Interviewer: We begin with two sequences. The target is a DUF4248 domain-containing protein from Parabacteroides, possibly just one domain of it: MKPTTYSMKELSAMYFPHSSIRSAGVQLKRWFVYNKPLMQALTDAGYYNGQKILTPKQVTLVFDYLGEP
The binder is a nanobody, numbered sequentially along the chain shown, and it starts as: QVKLQESGGGLVQPGGSLRLSCASSVPITIFKMIGWYRQAPGKQRELVAGIVRGQGPNYADSVKGRFTISRDDAKNTVFLQMNSLTTEDTAVYYCNALELVGGVGSEYWGQGTQVTVSS

Structure prediction before any mutation:
Amino acid sequence: MKPTTYSMKELSAMYFPHSSIRSAGVQLKRWFVYNKPLMQALTDAGYYNGQKILTPKQVTLVFDYLGEP
Amino acid sequence: QVKLQESGGGLVQPGGSLRLSCASSVPITIFKMIGWYRQAPGKQRELVAGIVRGQGPNYADSVKGRFTISRDDAKNTVFLQMNSLTTEDTAVYYCNALELVGGVGSEYWGQGTQVTVSS
Repeated sequence: MKPTTYSMKELSAMYFPHSSIRSAGVQLKRWFVYNKPLMQALTDAGYYNGQKILTPKQVTLVFDYLGEP
Repeated sequence: QVKLQESGGGLVQPGGSLRLSCASSVPITIFKMIGWYRQAPGKQRELVAGIVRGQGPNYADSVKGRFTISRDDAKNTVFLQMNSLTTEDTAVYYCNALELVGGVGSEYWGQGTQVTVSS
């Protein structure tokens, strides 16, 4: 699978398609907080609070830990 | 419809203990993540303890060693055992669960239960 960039907005909508854009974003960030190993891996890959577009490596990490949408 | 109902809150002296329960109207085995958040007056809601399916429990640093999250799948209930309570633990405690079905996520909250630690 080739790495792909996604915005946080795009990922949130993929996981929470029935929520508003704002609510979906809050929900996705809450999933990150629950999953300390994922948050550590994202941070090691350069993730920072407020980041809007995830790198291909960061997207791969999200999918590996949460499952693909 | 998924319903989460907290119980076990109340007033307790510093150094005391409480056990919170979160009863689910559906099997808790369906949730990808389930746990407890709390919100003190004037503060933001923060994760206290959570269980991710397939992993051990996670705890906030401020409660590690004092609180224990556990689950009883047969009773569809998640528990939070809170020991060595201090006034800093005063908050409304919320049960929270996240379900992922076919790549689509859903989030559920209980109504909250008040915990007050006071002399």
Which part of the target matters here?

Designer: A surface built from helices and the loops beside them. The helices supply M14, Y15, Q27, R30, W31, V33, Y34, K36, P37, Y65 and L66, and the loops supply F16, P17, H18, N35, G67, E68 and P69. It is rich in aromatic side chains, with positive charge at R30 and K36. The starting binder has no modelled pose clear enough to say which of its residues touch what. The structures are computed, and so is every verdict on whether a change helps, hurts or leaves binding as it was; nothing is measured, and whether any of these designs really binds is unknown.

Interviewer: The first round makes two changes to the starting binder, M33A in CDR1 and L98K in CDR3. One trims a flexible nonpolar side chain, and the other swaps a nonpolar one for a positive charge. How does the pair fare?

Designer: Predicted binding is weaker, so the starting binder stays as the reference. Neither version has a clear pose, so there are no contacts to explain the result, and the two changes can't be separated.

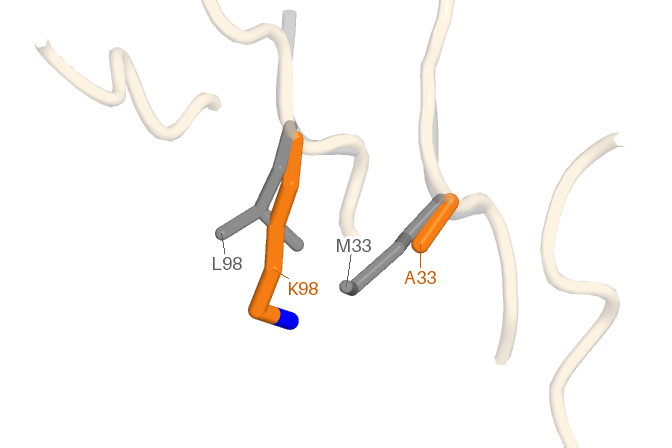
M33A and L98K in close-up, with old side chains in gray and new ones in orange; target residues would be blue, but none is close enough to be drawn. Dashes in these pictures mark polar contacts in a single prediction; a bond that most other predictions lack is treated as absent in the text.

Interviewer: Next come N58P in CDR2 and L98V in CDR3, again together. Proline removes a polar side chain and stiffens the backbone, while valine is a slightly smaller nonpolar residue than leucine. What happens?

Designer: The pair is predicted to be harmful, and the reference is unchanged. With no clear pose before or after, the contacts can't say which change matters more.

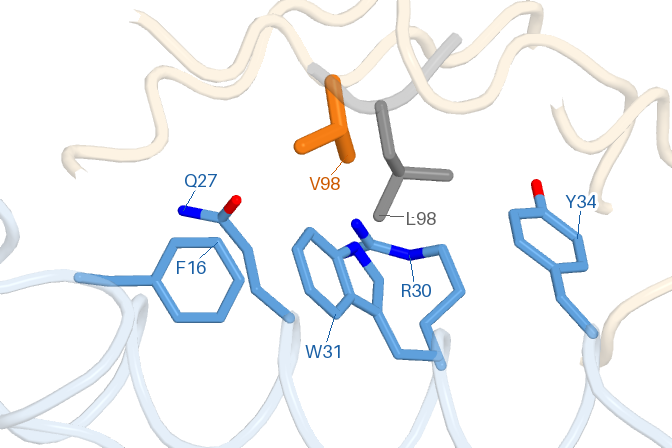
L98V in close-up, with target residues F16, Q27, R30, W31 and Y34.

Interviewer: Now position 98 changes alone: L98F, which puts an aromatic ring in CDR3. Does it matter?

Designer: Yes, L98F is predicted to strengthen binding, and it becomes the new reference. A clear pose now appears, in which binder F98 packs against target residues F16, Q27, R30, W31 and Y34. A likely reason is that the ring offers a broad nonpolar face to a patch that is itself largely aromatic. How leucine sat there is unknown, since the earlier pose was unclear.

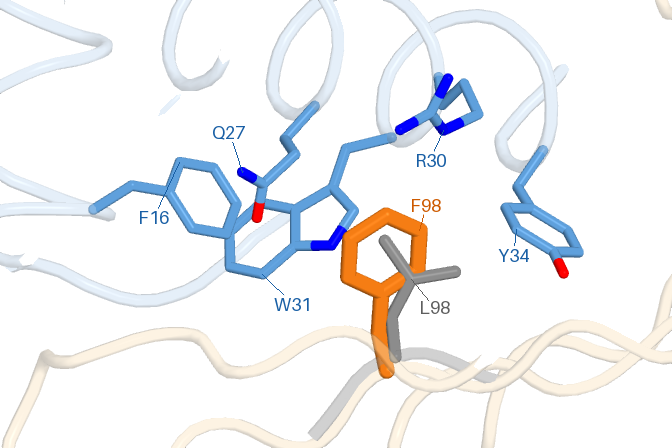
L98F in close-up, with target residues F16, Q27, R30, W31 and Y34.

Interviewer: With F98 in place, the next change is G105A, further along CDR3. It adds only a methyl group. What did the glycine do, and does alanine manage as well?

Designer: Predicted binding is much weaker with alanine, so G105 stays. In the reference, its backbone shares a hydrogen bond with the backbone of target Y15. The variant has no clear pose, so whether that bond survives can't be seen, and the contacts don't explain why so small an addition costs so much.

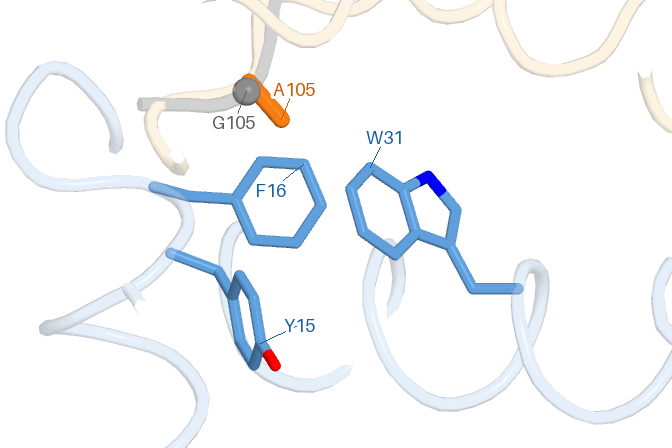
G105A in close-up on the binder carrying F98, with target residues Y15, F16 and W31.

Interviewer: Then N58E in CDR2, which exchanges a neutral amide for a longer, negatively charged side chain. K36 is nearby, so might the charge help?

Designer: It is predicted to weaken binding, and N58 is kept. The asparagine side chain hydrogen-bonds to the backbone of target Y34 and packs on K36. Glutamate's attraction to K36 evidently doesn't make up for the change; its extra length and charge may suit that backbone contact less well. No clear pose remains to test this.

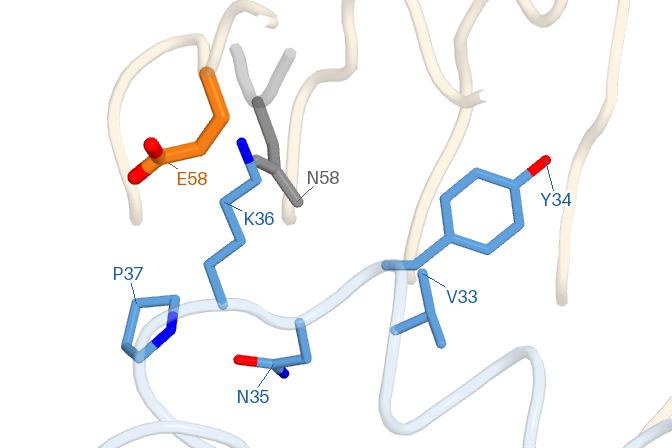
N58E in close-up, with target residues V33, Y34, N35, K36 and P37.

Interviewer: Two changes arrive together in the next round: V52W in CDR2, a large gain in size, and E107N in CDR3, which removes a negative charge. What is the result?

Designer: Together they are predicted to be very harmful, and neither is carried forward. Before the change, V52 packs on target Y34, while E107 packs on Q27 and forms a salt bridge with R30. Asparagine is neutral and can't keep that salt bridge, which may be part of the loss. The share due to tryptophan can't be separated out, and the pose is no longer clear.

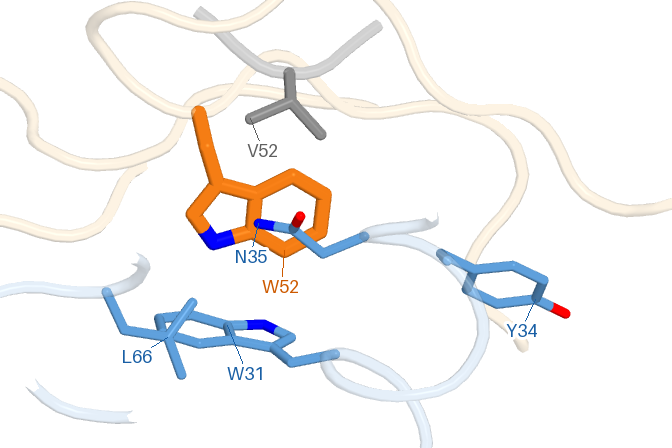
V52W in close-up, with target residues W31, Y34, N35 and L66.

Interviewer: Back to position 105, still glycine in the reference. G105D brings a short, negatively charged side chain. How does it do?

Designer: Predicted binding is far weaker, and glycine stays again. The reference has the backbone hydrogen bond to Y15; the aspartate version has no clear pose. Since uncharged alanine also fails against this reference, negative charge alone is unlikely to be the whole story.

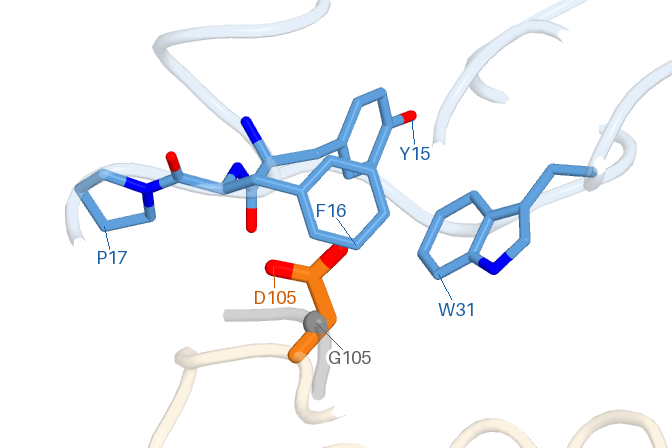
G105D in close-up, laid onto the earlier design's pose, with target residues Y15, F16, P17 and W31.

Interviewer: And G105R, which is long and positively charged?

Designer: That is also predicted to weaken binding greatly, so the reference stands. The clear pose with its Y15 backbone bond is lost once more. Arginine's bulk may be hard to place beside the target here, though the smaller replacements do badly too. Against this reference, every side chain tried at 105 has been costly.

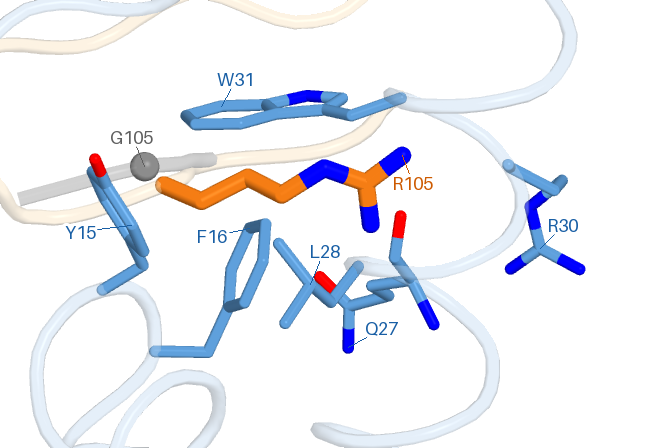
G105R in close-up, laid onto the earlier design's pose, with target residues Y15, F16, Q27, L28, R30 and W31.

Interviewer: The next change is at the start of CDR3: N96Y. It replaces a compact amide with a large aromatic ring that carries a hydroxyl. On a surface this aromatic, is that a good trade?

Designer: Not by prediction: the change is very harmful, and N96 is retained. The asparagine meets target Y34 in two ways, with a hydrogen bond from its backbone and another from its side chain. Tyrosine is much larger and has no amide, so it probably can't replace that compact polar contact. The variant's own contacts are unclear.

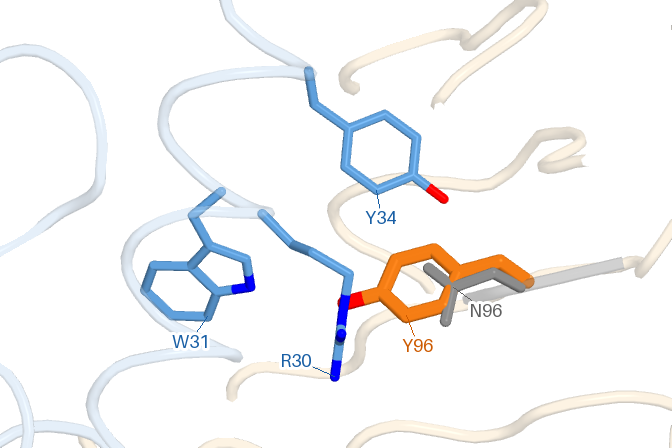
N96Y in close-up, laid onto the earlier design's pose, with target residues R30, W31 and Y34.

Interviewer: Position 98 is up again, now from the phenylalanine in the reference: F98R. Could a long, positively charged side chain use the same patch?

Designer: Predicted binding falls sharply, and F98 remains. The ring had been packing on F16, Q27, R30, W31 and Y34, and no clear pose survives its removal. Arginine gives up the nonpolar ring and places a positive charge near target R30, which is likely to be unfavorable.

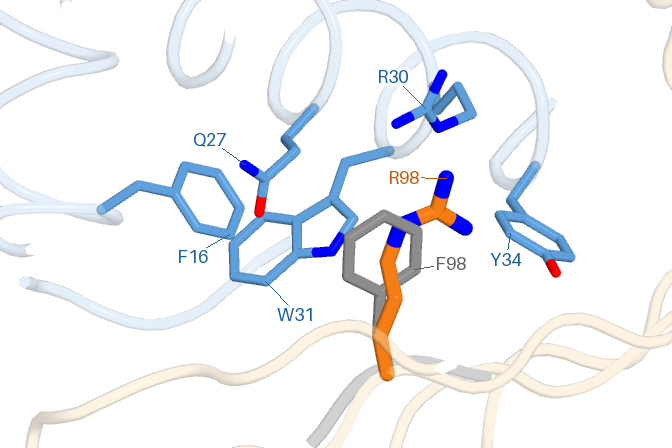
F98R in close-up, laid onto the earlier design's pose, with target residues F16, Q27, R30, W31 and Y34.

Interviewer: The following round pairs M33F in CDR1 with Y59F in CDR2. The first adds a ring, and the second removes a hydroxyl. What do they do?

Designer: The pair is predicted to weaken binding by a large margin, so both original residues stay. M33 had been packing on target W31 and Y34, and the backbone of Y59 had been hydrogen-bonded to K36. Losing the Y59 hydroxyl doesn't directly remove a backbone bond, so the contacts give no simple account of that change. Phenylalanine's rigid ring may fit less easily than flexible methionine at 33, but the round can't assign the blame.

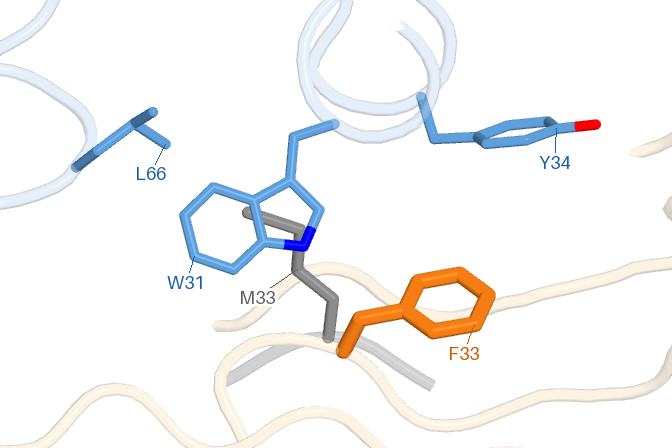
M33F in close-up, with target residues W31, Y34 and L66.

Interviewer: Next is L100F, two positions along CDR3 from F98. Leucine there packs on target W31. Does a ring do more?

Designer: Much more: predicted binding is far stronger, and L100F joins F98 in the new reference. F100 keeps the contact with W31 and also packs on Y15 and G67. The larger aromatic side chain probably covers more of this nonpolar surface than leucine could.

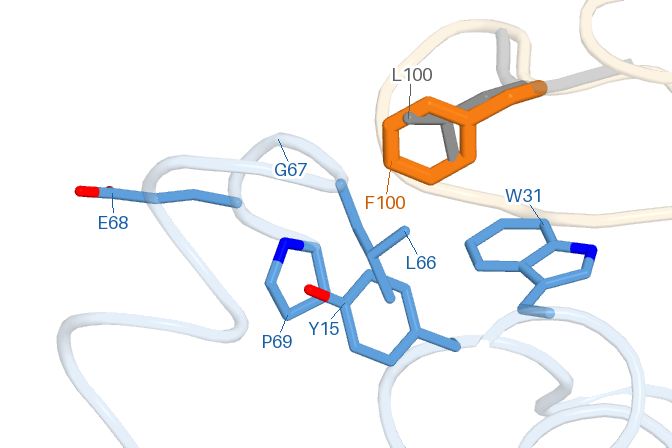
L100F in close-up, with target residues Y15, W31, L66, G67, E68 and P69.

Interviewer: With F100 present, is F98 still needed? The next change is F98I, which stays nonpolar but gives up the ring.

Designer: It seems to be needed, because F98I is predicted to be severely harmful and is not kept. F98 packs on F16, Q27, R30, W31 and Y34 in the reference, whereas the isoleucine version has no clear pose. Isoleucine is smaller and has no flat aromatic face, so being nonpolar is apparently not enough here.

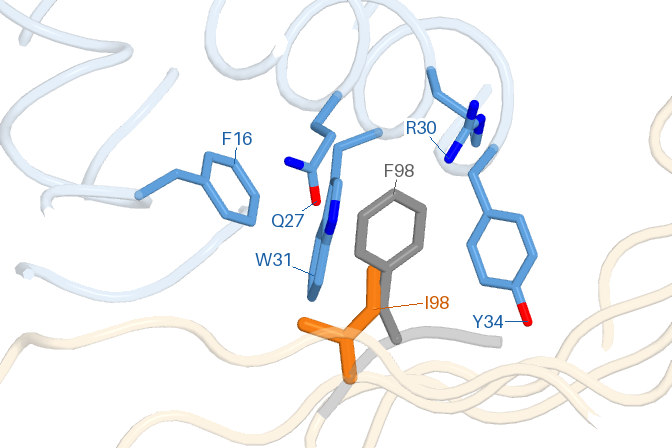
F98I in close-up, with target residues F16, Q27, R30, W31 and Y34.

Interviewer: G50F moves to CDR2 and puts a large ring where there was no side chain. What was the glycine doing?

Designer: Very little directly, since it only grazes target Y34. Even so, predicted binding is much weaker with phenylalanine, and G50 stays. The likeliest reason is bulk: a ring needs room that a glycine site close to the target may not have. The pose is too unclear to confirm it.

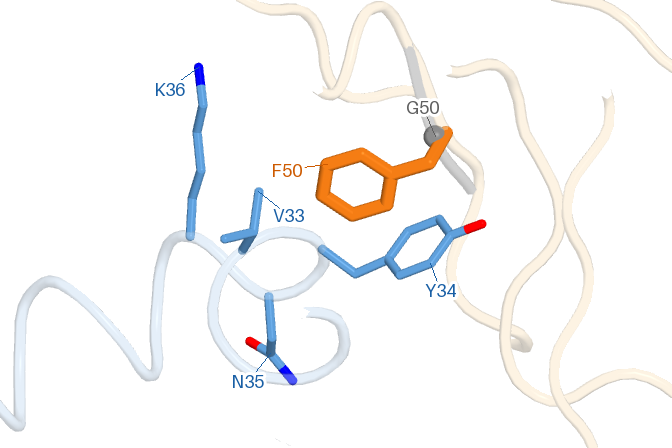
G50F in close-up, laid onto the earlier design's pose, with target residues V33, Y34, N35 and K36.

Interviewer: G105A returns, this time on the reference with both F98 and F100. Does the new background change the answer?

Designer: Predicted binding is still weaker, though the drop is less severe than before, and G105 is kept. This time the pose is clear: A105 retains the backbone hydrogen bond with Y15, and its methyl group packs on F16 and W31. Those contacts look favorable, so they don't explain the loss.

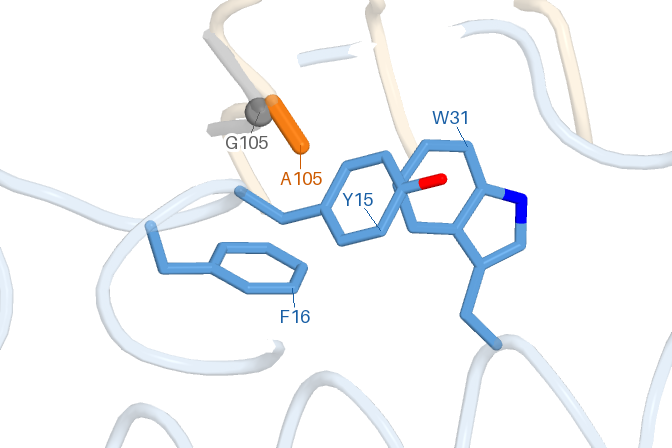
G105A in close-up on the binder carrying F98 and F100, with target residues Y15, F16 and W31.

Interviewer: Then G50F is tried again, together with I34F in CDR1. Both add a ring near target Y34. Can the second rescue the first?

Designer: No rescue is predicted; binding is far weaker, and the reference is unchanged. I34 and G50 each make only slight contact with Y34, and the clear pose disappears when both become phenylalanine. G50F was already very harmful alone, so crowding remains a reasonable inference there. What I34F contributes is unknown.

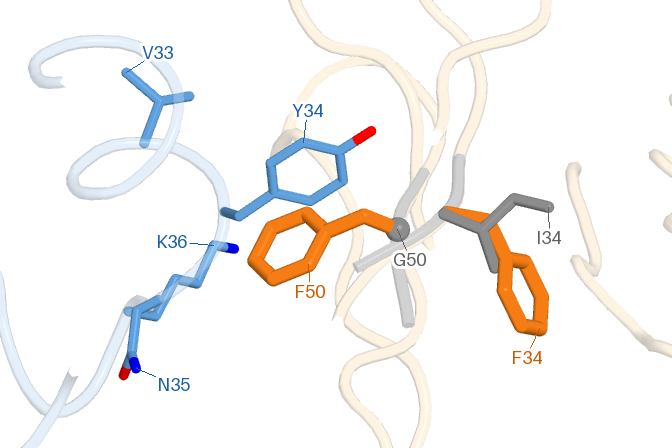
G50F and I34F in close-up, laid onto the earlier design's pose, with target residues V33, Y34, N35 and K36.

Interviewer: One more pair: M33A in CDR1 and G105A in CDR3, on the binder with F98 and F100. G105A has been tried alone on this same reference. Does company change its effect?

Designer: It does. The pair is predicted to strengthen binding, and both changes are carried forward. A33 keeps its packing on Y34 but gives up W31, while A105 keeps the backbone bond with Y15 and packs on Y15, F16 and W31. Elsewhere, K32 shifts from L66 to W31, the Y37 side chain hydrogen-bonds to the backbone of R30, and V52 gains contact with N35. Because G105A alone was harmful here, its benefit depends on M33A. The smaller side chain at 33 may give the binder room to settle differently, but M33A was never tested alone.

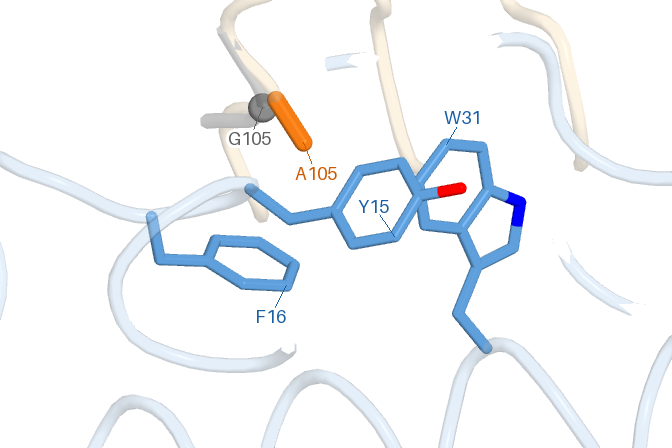
G105A in close-up from the round that also includes M33A, with target residues Y15, F16 and W31.

Interviewer: So where does the binder end up?

Designer: This last reference is the best design overall, with M33A, L98F, L100F and G105A relative to the start. Its predicted binding is far stronger than the starting binder's, and its modelled pose is clear. The sequence is: QVKLQESGGGLVQPGGSLRLSCASSVPITIFKAIGWYRQAPGKQRELVAGIVRGQGPNYADSVKGRFTISRDDAKNTVFLQMNSLTTEDTAVYYCNAFEFVGGVASEYWGQGTQVTVSS

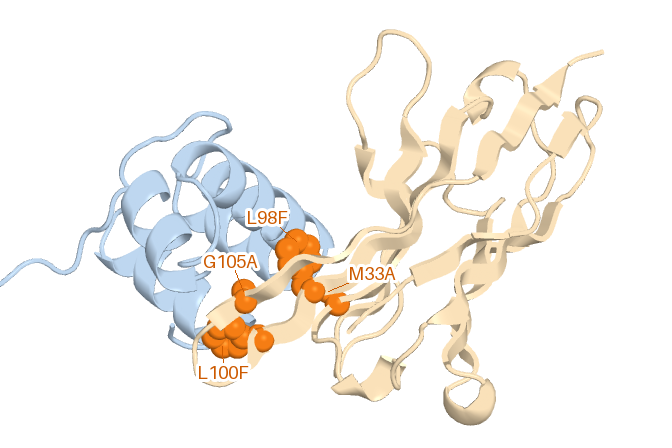
The whole modelled complex, with the target in pale blue, the binder in pale orange and the side chains that differ from the start shown as orange spheres.

Interviewer: What does this target want from a binder, then?

Designer: The predictions favor aromatic side chains at two CDR3 positions. F98 covers the patch formed by F16, Q27, R30, W31 and Y34, and both arginine and isoleucine are poor substitutes for it. F100 reaches Y15, W31 and the loop at G67, E68 and P69, and it clearly outperforms leucine.

Around those rings, the predictions favor compact polar residues. N96 answers Y34, and replacing it with tyrosine is costly. N58 hydrogen-bonds to the backbone of V33 and Y34, and glutamate is worse there; proline also did badly, but only alongside L98V. Q55 adds a hydrogen bond to N35. A negative charge at 107 suits R30, although the evidence against E107N is shared with V52W.

Small residues matter too. G50 is best left without a large ring. At 105, aspartate and arginine are strongly disfavored, at least before F100 is present, and alanine is favored only when 33 is also alanine. At 33, phenylalanine looks unpromising, but it was tried only with Y59F.

What to avoid, then, is bulk at the tight positions and positive charge facing R30 or K36. The binder's own K64 already sits near K36 with like charge, which makes it a reasonable place to explore, though no change there has been tried.